# Designing an antibody Fv against FN1394

The target is the UPF0122 protein FN1394 from Fusobacterium nucleatum subsp. nucleatum.

Target sequence: MILDEFVEIANLLEIYSSLLSEKQKEYLEDHFENDLSLSEIAKNNNVSRQAIYDNIKRGVALLYDYEDKLKFYQMKKNIRKELVDLKEDFTKENLEKIIENLL

Starting design: VH: EVQLVQSGAEVKKPGSSVKVSCKASGGTFSSYAISWVRQAPGQGLEWMGGIDLEDGTANYAQKFQGRVTITADESTSTAYMELSSLRSEDTAVYYCARGNLFTSGSYIWGQGTLVTVSS VL: NFMLTQPHSVSESPGKTVTISCTRSSGNIGDGFVYWYQQRPGSAPTTVIYRYNKRPSGVPDRFSGSIDSSSNSASLTISGLKTEDEADYYCQSDESGIFPLVFGGGTKLTVL

Structure prediction before any mutation:
């Protein structure tokens, strides 16, 4: 089951996971990328469901905080959109516009 | 695209119970939480309780503990709130609201259910 | 356990900007996400801001949200006020878990 919010968090996780603790990264990947329920993750790790929930909630908050400050996901989306638009109208002029807008 | 459709208005006598339904359409039910929020005439929003739809665990505001029961039926994508021992002060519009388990997404609100408690 | 405090009412002229405050009584405003709801008379609330400063699809960009840790508060700012913005506005936040939801007392916005 993939929801817009789950896809967004999975993308943030791909970008920022190295900034998370190893356990936090593991739990977020299990839930958002591998579609495990909180109860399944808790069972697999021999901890309480509440401990998994608390860790994931904190991790989600950190991912959004990183994105609010760094905006790498927004930058990636913007560049992708410009490249897709270039594919629809490929000219040297349009390519130069994209290059000009970077940095 | 997700909509929450609540059951219709009810008129109840003091001492009776009411059960309001909240049906989710256009989305997946189980990855969310449903809260019940009421609003007495001319008053603000008051959280009554909610249910985690992944594990079925309900949580209640202390004010309503013992009088409110919140349940859900995944097969019909419907959440329920039952309030017992009704009094005139329970006259209000009762809303359901859906949010994700980590409170990171938008809330979707039902249209509200007016419950009138009068003798 | 905390409370969220909002002014009872605010008013401002069309075309101007209004800011509605939401002050958290204990703990830190950043410990839970902050939401803002618009409620017109006779209607259900609708979300205008989630996760501090994000707008759901269909909410005009003249609505913005922010938090301020020094005053322990959140703010809803509405620029370019329109008469249709006249409504009650509620802030909401959570404790560390999914429940309870904590609502502010609401602010009646009058556009005159």
């Amino acid at each position: 089951m993939i929801l817009d919010e789950f896809v967004e968090i999975a993308n943030l996780l791909e970008i920022y996971s190295s900034l998370l603790s190893e356990k936090q990264k593991e739990y977020l990947e299990d839930h958002f990328e591998n579609d495990l329920s909180l109860s399944e993750i808790a069972k697999n790790n021999n901890v309480s469901r509440q401990a998994i929930y608390d860790n994931i909630k904190r991790g989600v908050a950190l991912l959004y905080d990183y994105e609010d400050k760094l905006k790498f996901y927004q930058m990636k989306k913007n560049i992708r959109k410009e490249l897709v638009d270039l594919k629809e109208d490929f000219t040297k002029e349009n390519l130069e516009k994209i290059i000009e807008n970077l940095l | 695209e997700v909509q929450l459709v609540q059951s219709g208005a009810e008129v109840k006598k003091p001492g009776s119970s009411v059960k309001v339904s909240c049906k989710a359409s256009g989305g997946t039910f189980s990855s969310y939480a449903i809260s019940w929020v009421r609003q007495a005439p001319g008053q603000g929003l008051e959280w009554m309780g909610g249910i985690d739809l992944e594990d079925g665990t309900a949580n209640y505001a202390q004010k309503f503990q013992g009088r409110v029961t919140i349940t859900a039926d995944e097969s019909t994508s419907t959440a329920y709130m039952e309030l017992s021992s009704l009094r005139s002060e329970d006259t209000a519009v009762y809303y359901c609201a859906r949010g994700n388990l980590f409170t990171s997404g938008s809330y979707i609100w039902g249209q509200g259910t007016l419950v009138t408690v009068s003798s | 356990n905390f409370m969220l405090t909002q002014p009872h009412s605010v008013s401002e002229s069309p075309g101007k900007t209004v800011t509605i405050s939401c002050t958290r009584s204990s703990g830190n405003i950043g410990d839970g996400f902050v939401y803002w709801y618009q409620q017109r008379p006779g209607s259900a609330p609708t979300t205008v801001i989630y996760r501090y400063n994000k707008r759901p699809s269909g909410v005009p960009d003249r609505f913005s949200g922010s938090i301020d840790s020094s005053s322990n508060s959140a703010s809803l700012t509405i620029s370019g006020l329109k008469t249709e913005d006249e409504a009650d506005y509620y802030c909401q936040s959570d404790e560390s878990g999914i429940f309870p939801l904590v609502f502010g007392g609401g602010t009646k916005l009058t556009v005159l």

All structures and binding changes here are computational predictions, not experimental observations. Binder residues are marked HC (heavy chain) or LC (light chain), and all others belong to the target. Numbering is sequential along each chain.

The starting design rests CDR-H3 against the target's helices, with HC Phe102 among target His31, Phe32, Leu38, Tyr53, Ile56 and Lys57. In CDR-H2, HC Asp52, HC Glu54 and HC Asp55 form salt bridges with Arg49. LC Asp94 pairs with Lys57 and LC Lys54 with Asp68, while LC Phe33, LC Arg51 and LC Ile98 lie against Ala61, Tyr64 and Tyr53, respectively.

## Trial 1

Introduced into this binder, HC Glu54Trp and HC Asp55Glu are a large predicted setback for binding. Both original side chains pair with Arg49, and HC Glu54 also touches Ser37 and hydrogen-bonds to the Leu38 backbone. The variant cannot be placed reliably. A bulky indole beside a lengthened acid may fit this patch poorly.

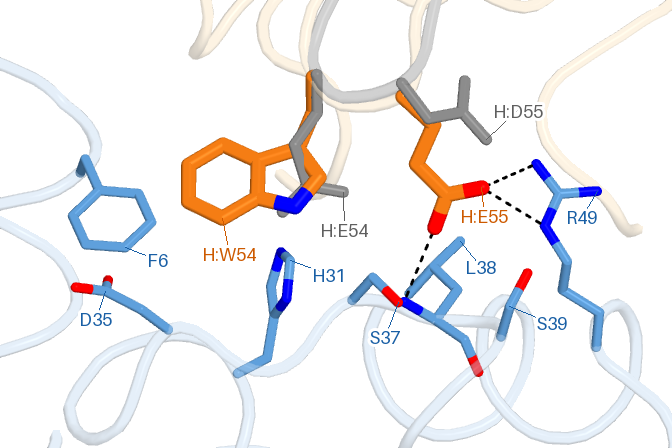
HC Glu54Trp and HC Asp55Glu near Ser37, Leu38 and Arg49, with the old binder overlaid on the new pose, old side chains gray, new ones orange and target residues blue. Only one of the repeated predictions is pictured each time, with dashes for its possible hydrogen bonds; a bond that most other predictions lack is treated as absent in the text.

## Trial 2

Our calculations indicate that HC Glu54Ser with HC Ser104Gly disfavors complex formation. Serine lacks the charge that pairs with Arg49, while glycine may loosen CDR-H3 where HC Ser104 grazes Ile9, Val60 and Tyr64. No dependable pose emerges, so the cause stays open.

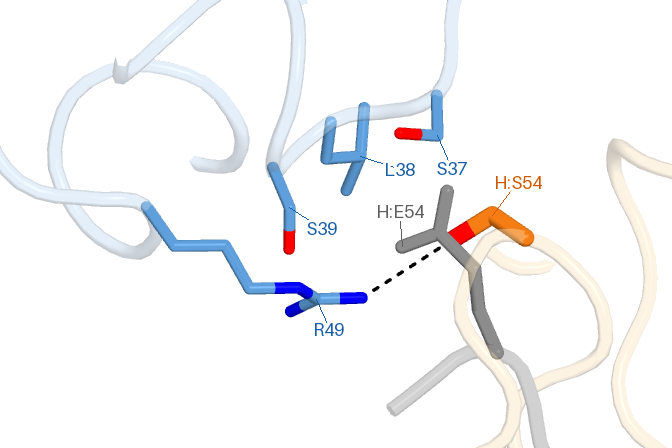
HC Glu54Ser with target Ser37, Leu38, Ser39 and Arg49.

## Trial 3

Relative to the running best, HC Asp52Gln, HC Glu54Thr and LC Ser96Trp make the Fv a poorer predicted binder. The heavy-chain substitutions neutralize partners of Arg49, and tryptophan adds bulk where LC Ser96 only brushes Tyr53 and Lys57. Either effect could matter, but the new contacts are uncertain. The starting design remains the running best.

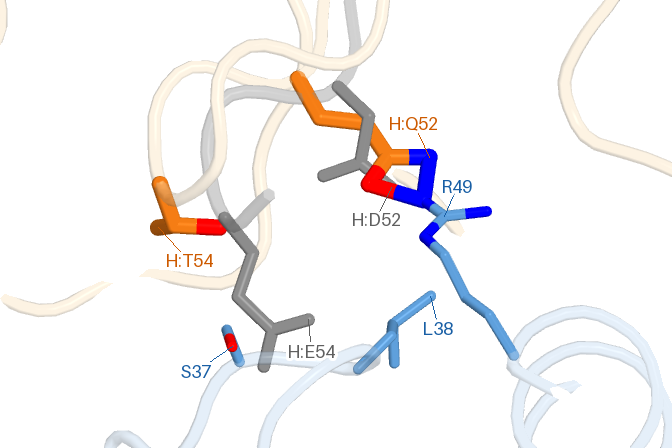
HC Glu54Thr and HC Asp52Gln with Ser37, Leu38 and Arg49, the old binder overlaid on the new pose.

## Trial 4

HC Ser31His with LC Asn28Ser strengthens predicted binding. HC Ser31 hardly reaches Phe6, whereas the histidine ring lies against it, and neighboring HC Tyr32 gains a hydrogen bond to Asp4. LC position 28 has no lasting target contact with either residue. Ring packing is thus the likelier explanation, though it is not tested alone. Both substitutions are carried forward.

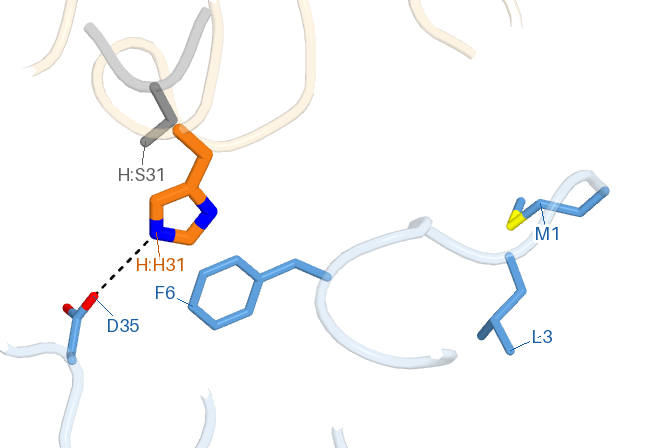
HC Ser31His with target Met1, Leu3, Phe6 and Asp35.

## Trial 5

With HC His31Trp, HC Ser104Trp and LC Arg51Thr, the binder is predicted to greatly underperform the running best. Beforehand, HC His31 meets Phe6, and HC Ser104 and LC Arg51 both lean on Tyr64. The variant has no trustworthy pose. The indoles may crowd the interface, while threonine lacks arginine's reach.

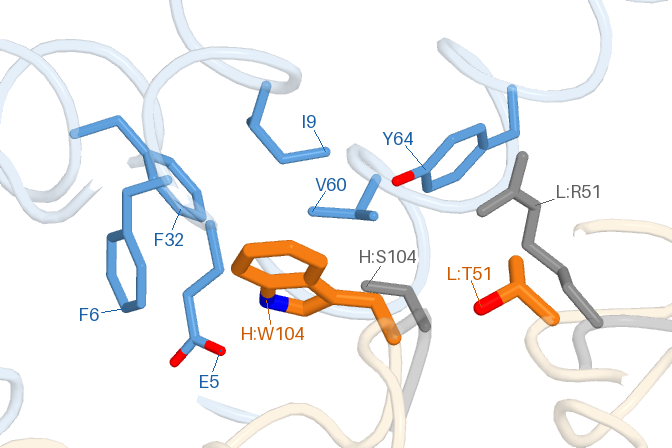
HC Ser104Trp and LC Arg51Thr with target Glu5, Ile9, Val60 and Tyr64.

## Trial 6

Introduced together, HC Ser30Arg and HC Glu54Ala are a large improvement for predicted binding. Where serine has no stable contact, HC Arg30 reaches Asp35 in a target loop, forming a salt bridge and a hydrogen bond to its backbone. HC Ala54 still touches Ser37 but gives up the glutamate's links to Leu38 and Arg49.

The pose shifts: HC Asp55 now meets Ser37 and hydrogen-bonds to the Ser39 backbone, while HC Thr103 loses its bond to Lys57. The new charge pair plausibly anchors CDR-H1, and the small alanine may let CDR-H2 resettle. Both substitutions are kept.

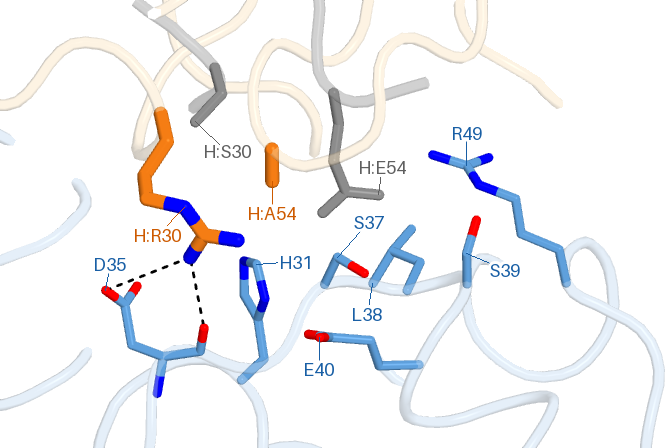
HC Glu54Ala and HC Ser30Arg with target Asp35, Ser37, Leu38 and Arg49.

## Trial 7

Our calculations indicate that HC Tyr107Met with LC Ile98Glu strongly disfavors complex formation. Methionine loses the tyrosine's packing against Leu3 and Glu5 and its hydrogen bond to Glu5. LC Glu98 trades isoleucine's contact with Tyr53 for a salt bridge to Arg49. The binder moves, breaking the bridges from HC Arg30 to Asp35 and HC Asp52 to Arg49, which may outweigh the contacts gained.

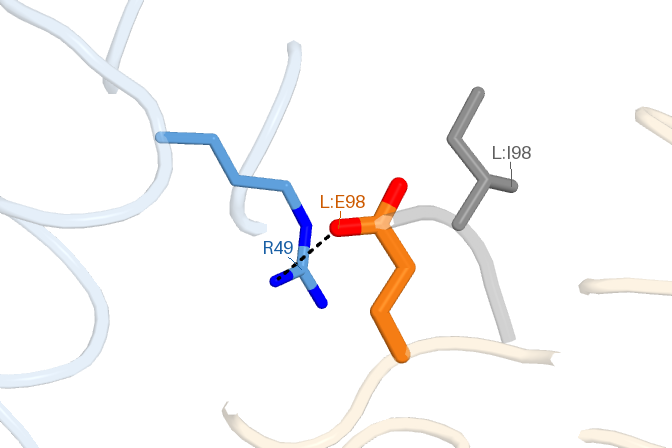
LC Ile98Glu with target Arg49, the old binder overlaid on the new pose.

## Trial 8

Relative to the running best, HC His31Val, HC Phe102Glu and LC Asp94Trp make the Fv a much poorer predicted binder. They remove the histidine touching Phe6 and Asp35, the ring lodged among the helices, and the acid paired with Lys57. No reliable placement is found. A carboxylate in the largely nonpolar pocket of HC Phe102 is a likely cost, although the others may contribute.

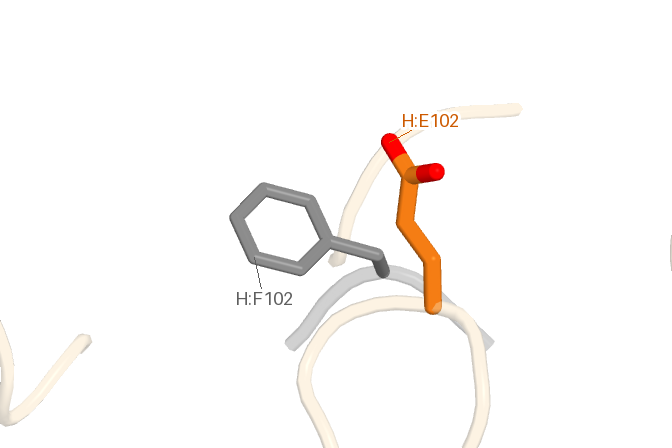
HC Phe102Glu, the old binder overlaid on the new pose, with no target residue near enough to draw.

## Trial 9

HC His31Ser, HC Asn100Ser and LC Asp94Ala greatly weaken predicted binding. Each shortens an interface side chain: HC His31 contacts Phe6 and Asp35, HC Asn100 rests on Glu5, and LC Asp94 pairs with Lys57. The new pose is uncertain, but support is presumably lost at several sites at once.

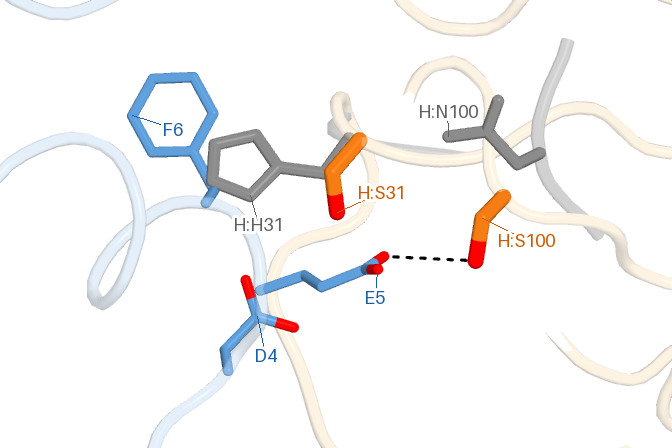
HC His31Ser and HC Asn100Ser with Asp4, Glu5 and Phe6, the old binder overlaid on the new pose.

## Trial 10

Assessed with HC Arg30Ser, HC His31Asp and HC Thr103Gly, the binder falls far below the running best in predicted binding. Both CDR-H1 partners of Asp35 are replaced, one by an acid that could repel it. Glycine also removes the side chain that hydrogen-bonds to Glu5 and touches Tyr64. Without a credible pose, these explanations remain tentative.

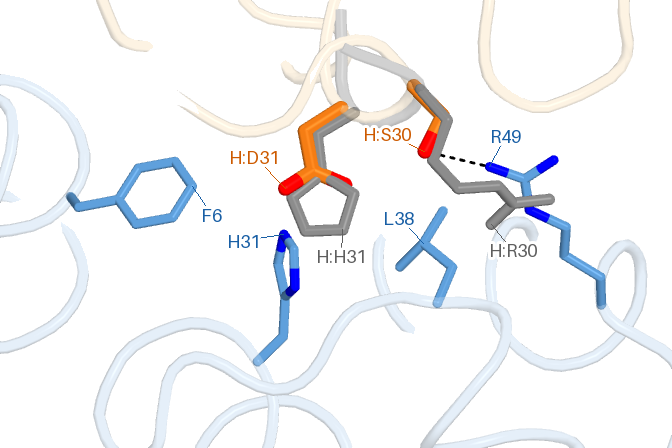
HC Arg30Ser and HC His31Asp with target Phe6, His31, Leu38 and Arg49, the old binder overlaid on the new pose.

## Trial 11

Introduced into this binder, HC Asn100Ser and LC Phe33Tyr are a major setback for computed binding. HC Ser100 loses the asparagine's contact with Glu5, and HC Thr103 lets go of Glu5 too. LC Phe33 sits against Tyr64, whereas the tyrosine only skims Ala61 and Tyr64. Disruption around Glu5 may contribute, despite a new hydrogen bond to it from the HC Ser106 backbone.

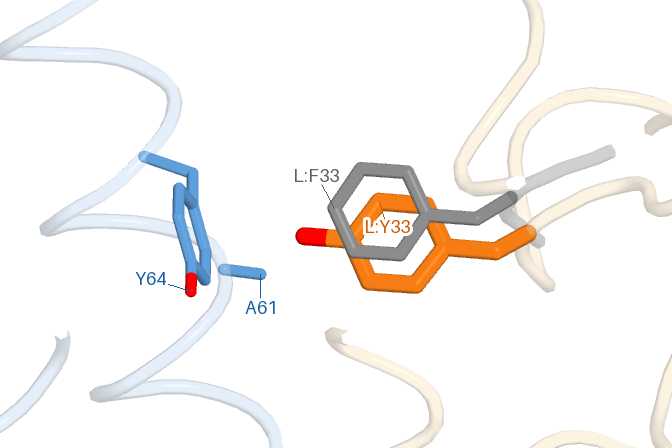
LC Phe33Tyr with target Ala61 and Tyr64.

## Trial 12

Our calculations indicate that HC His31Ser with LC Gly97Ser strongly disfavors complex formation. The imidazole that engages Phe6 and Asp35 is removed. LC Gly97 hydrogen-bonds to Tyr53 through its backbone, an arrangement that an added side chain might strain. The variant's pose is too uncertain to distinguish these possibilities.

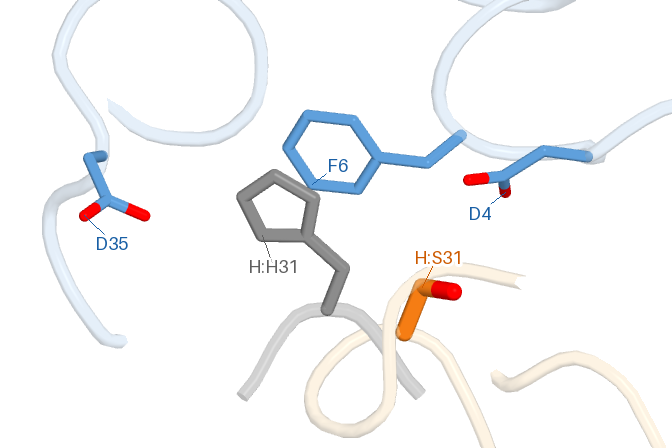
HC His31Ser with target Asp4, Phe6 and Asp35.

## Trial 13

Relative to the running best, HC Thr57Ala, HC Tyr107Met and LC Phe33Tyr make the Fv a better predicted binder. Alanine gives up threonine's hydrogen bond to Arg49, and methionine loses the contacts with Leu3 and Glu5. LC Tyr33 exchanges packing against Tyr64 for glancing contact with Val60, Ala61 and Tyr64. These losses do not explain the gain. All three substitutions are carried forward, although two also appear in the unfavorable combinations of trials 7 and 11.

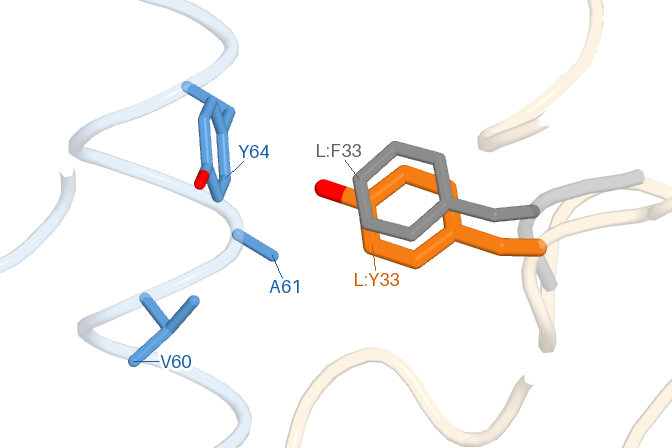
LC Phe33Tyr with target Val60, Ala61 and Tyr64.

## Trial 14

HC Phe102Tyr with LC Arg51Asn weakens predicted binding. Tyrosine stays in the pocket and hydrogen-bonds to target His31, gaining Phe6 but losing Leu38 as the pose shifts. LC Asn51 keeps neither the arginine's salt bridges to Glu5 and Glu8 nor its contact with Tyr64. Losing a positive charge beside this acidic helix is a plausible cause, though the added hydroxyl may also cost something.

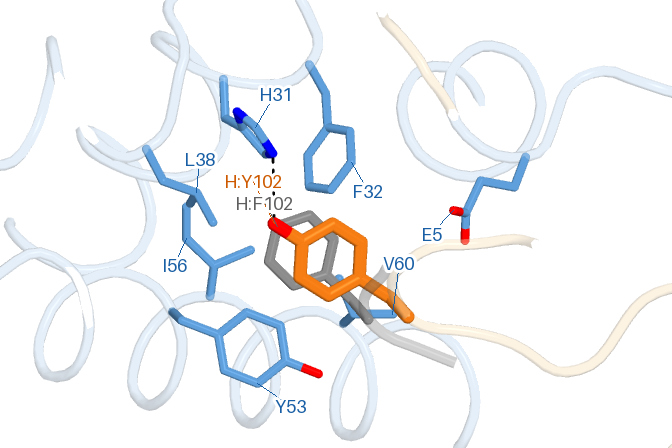
HC Phe102Tyr with target His31, Phe32, Leu38, Tyr53, Ile56 and Val60.

## Trial 15

With HC Asn100Ser and LC Ile98Glu, the binder is predicted to perform about like the running best. Serine retains contact with Glu5 this time. LC Ile98 lies against Arg49, Gln50 and Tyr53, while the glutamate keeps Tyr53 and forms a salt bridge to Arg49. Preserving the Glu5 and Tyr53 contacts may explain the contrast with trials 11 and 7. Neither substitution is kept.

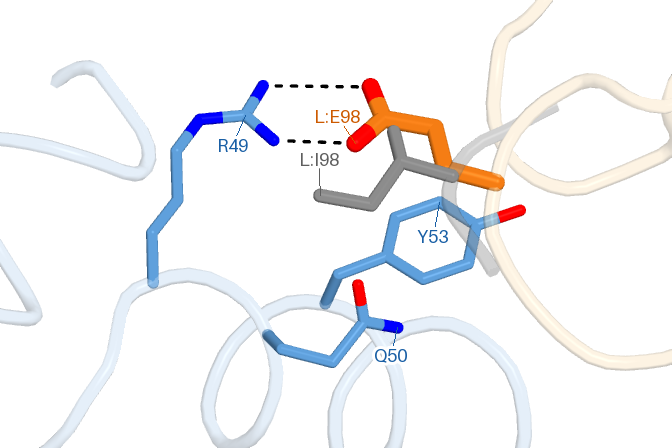
LC Ile98Glu with target Arg49, Gln50 and Tyr53.

## Trial 16

Introduced together, HC Ala57Ile and LC Tyr33Phe are a setback for modelled binding. Both turn marginal contacts into closer packing, isoleucine against Arg49 and phenylalanine against Ala61. Elsewhere, HC Phe102 loses Val60, and the hydrogen bonds around Glu5 rearrange. Closer contact at these positions may come at the expense of the central fit.

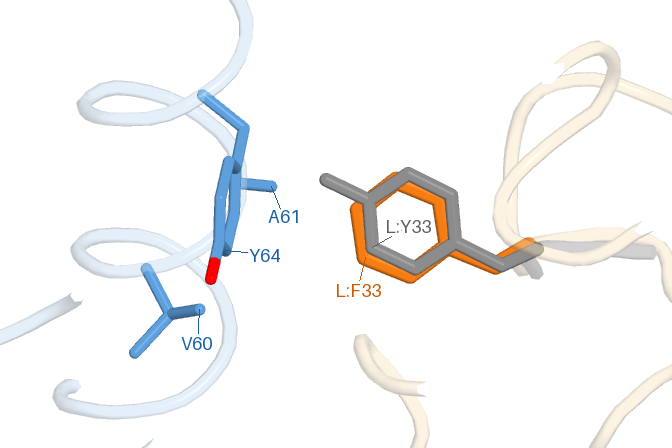
LC Tyr33Phe with target Val60, Ala61 and Tyr64.

## Trial 17

Our calculations indicate that HC Arg30Ser with LC Tyr33Phe strongly disfavors complex formation. Phenylalanine again settles on Ala61. Serine loses all of arginine's interactions with Asp35, and HC His31 also loses its hydrogen bond there, gaining one to Asp4. Trial 16 shares the light-chain substitution with a smaller penalty, which suggests that releasing Asp35 is costly.

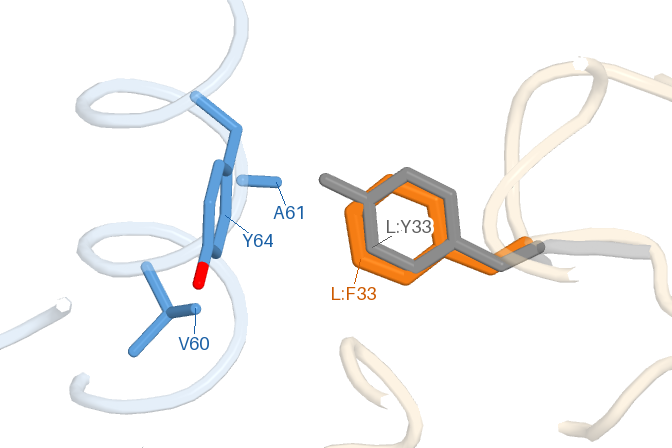
LC Tyr33Phe beside target Val60, Ala61 and Tyr64.

## Trial 18

Relative to the running best, HC Arg30Asn and HC Asn100Arg make the Fv a much poorer predicted binder. HC Arg100 keeps the Glu5 contact, pairs with Glu8 and hydrogen-bonds to the Leu3 backbone. However, HC Asn30 no longer holds Asp35, and CDR-H2 loses contacts with Ser37 and Ser39. The new arginine apparently cannot make up for those losses.

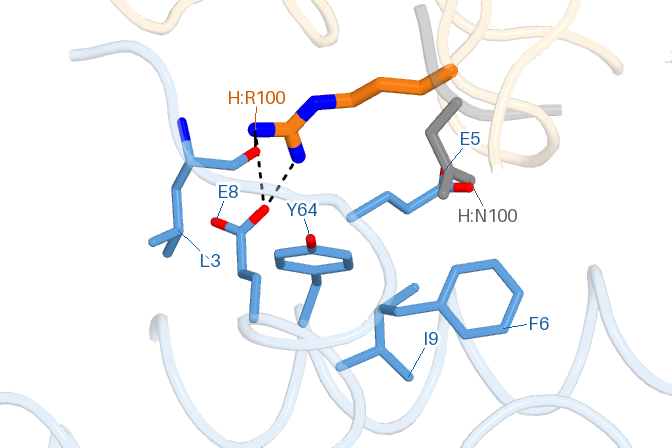
HC Asn100Arg with target Leu3, Glu5, Phe6 and Glu8.

## The final design and what the target favors

The overall best is the design from trial 13: VH: EVQLVQSGAEVKKPGSSVKVSCKASGGTFRHYAISWVRQAPGQGLEWMGGIDLADGAANYAQKFQGRVTITADESTSTAYMELSSLRSEDTAVYYCARGNLFTSGSMIWGQGTLVTVSS VL: NFMLTQPHSVSESPGKTVTISCTRSSGSIGDGYVYWYQQRPGSAPTTVIYRYNKRPSGVPDRFSGSIDSSSNSASLTISGLKTEDEADYYCQSDESGIFPLVFGGGTKLTVL

It carries HC Ser30Arg, HC Ser31His, HC Glu54Ala, HC Thr57Ala, HC Tyr107Met, LC Asn28Ser and LC Phe33Tyr. Its predicted binding is far better than that of the starting design, and its interface is modelled with confidence.

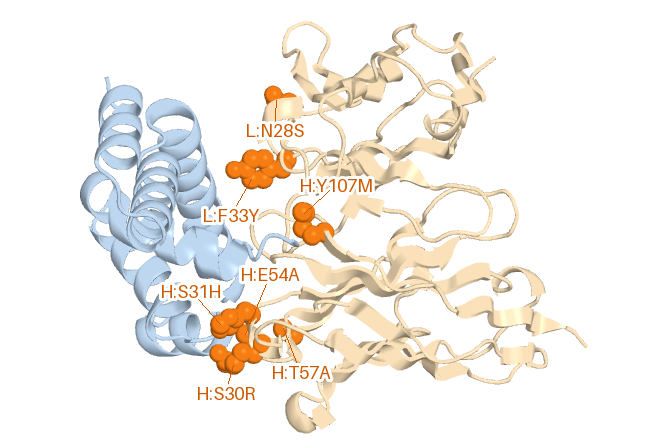
The whole final complex, with the target pale blue, the binder pale orange and side chains that differ from the start as orange spheres.

The predictions favor a nonpolar center, with HC Phe102 among the target's helices and HC Leu101 against Leu38 and Tyr53. Complementary charges surround it: HC Asp52 and HC Asp55 for Arg49, LC Asp94 for Lys57, LC Arg51 for Glu5 and Glu8, and LC Lys54 for Asp68. Polar HC Thr103 adds a hydrogen bond to Glu5.

In CDR-H1, they favor a long, positive side chain at HC position 30 for Asp35, and histidine at HC position 31 for Phe6 and Asp35. Every variant that replaces HC Arg30 or HC His31 fares worse, although no substitution is tested alone. Small alanines suit HC positions 54 and 57 in this design, while results at HC positions 100 and 107 and LC positions 33 and 98 depend on the accompanying residues.

The predictions argue against charge in the central pocket, tryptophan at the positions tried, and new contacts gained at the cost of the hold on Asp35.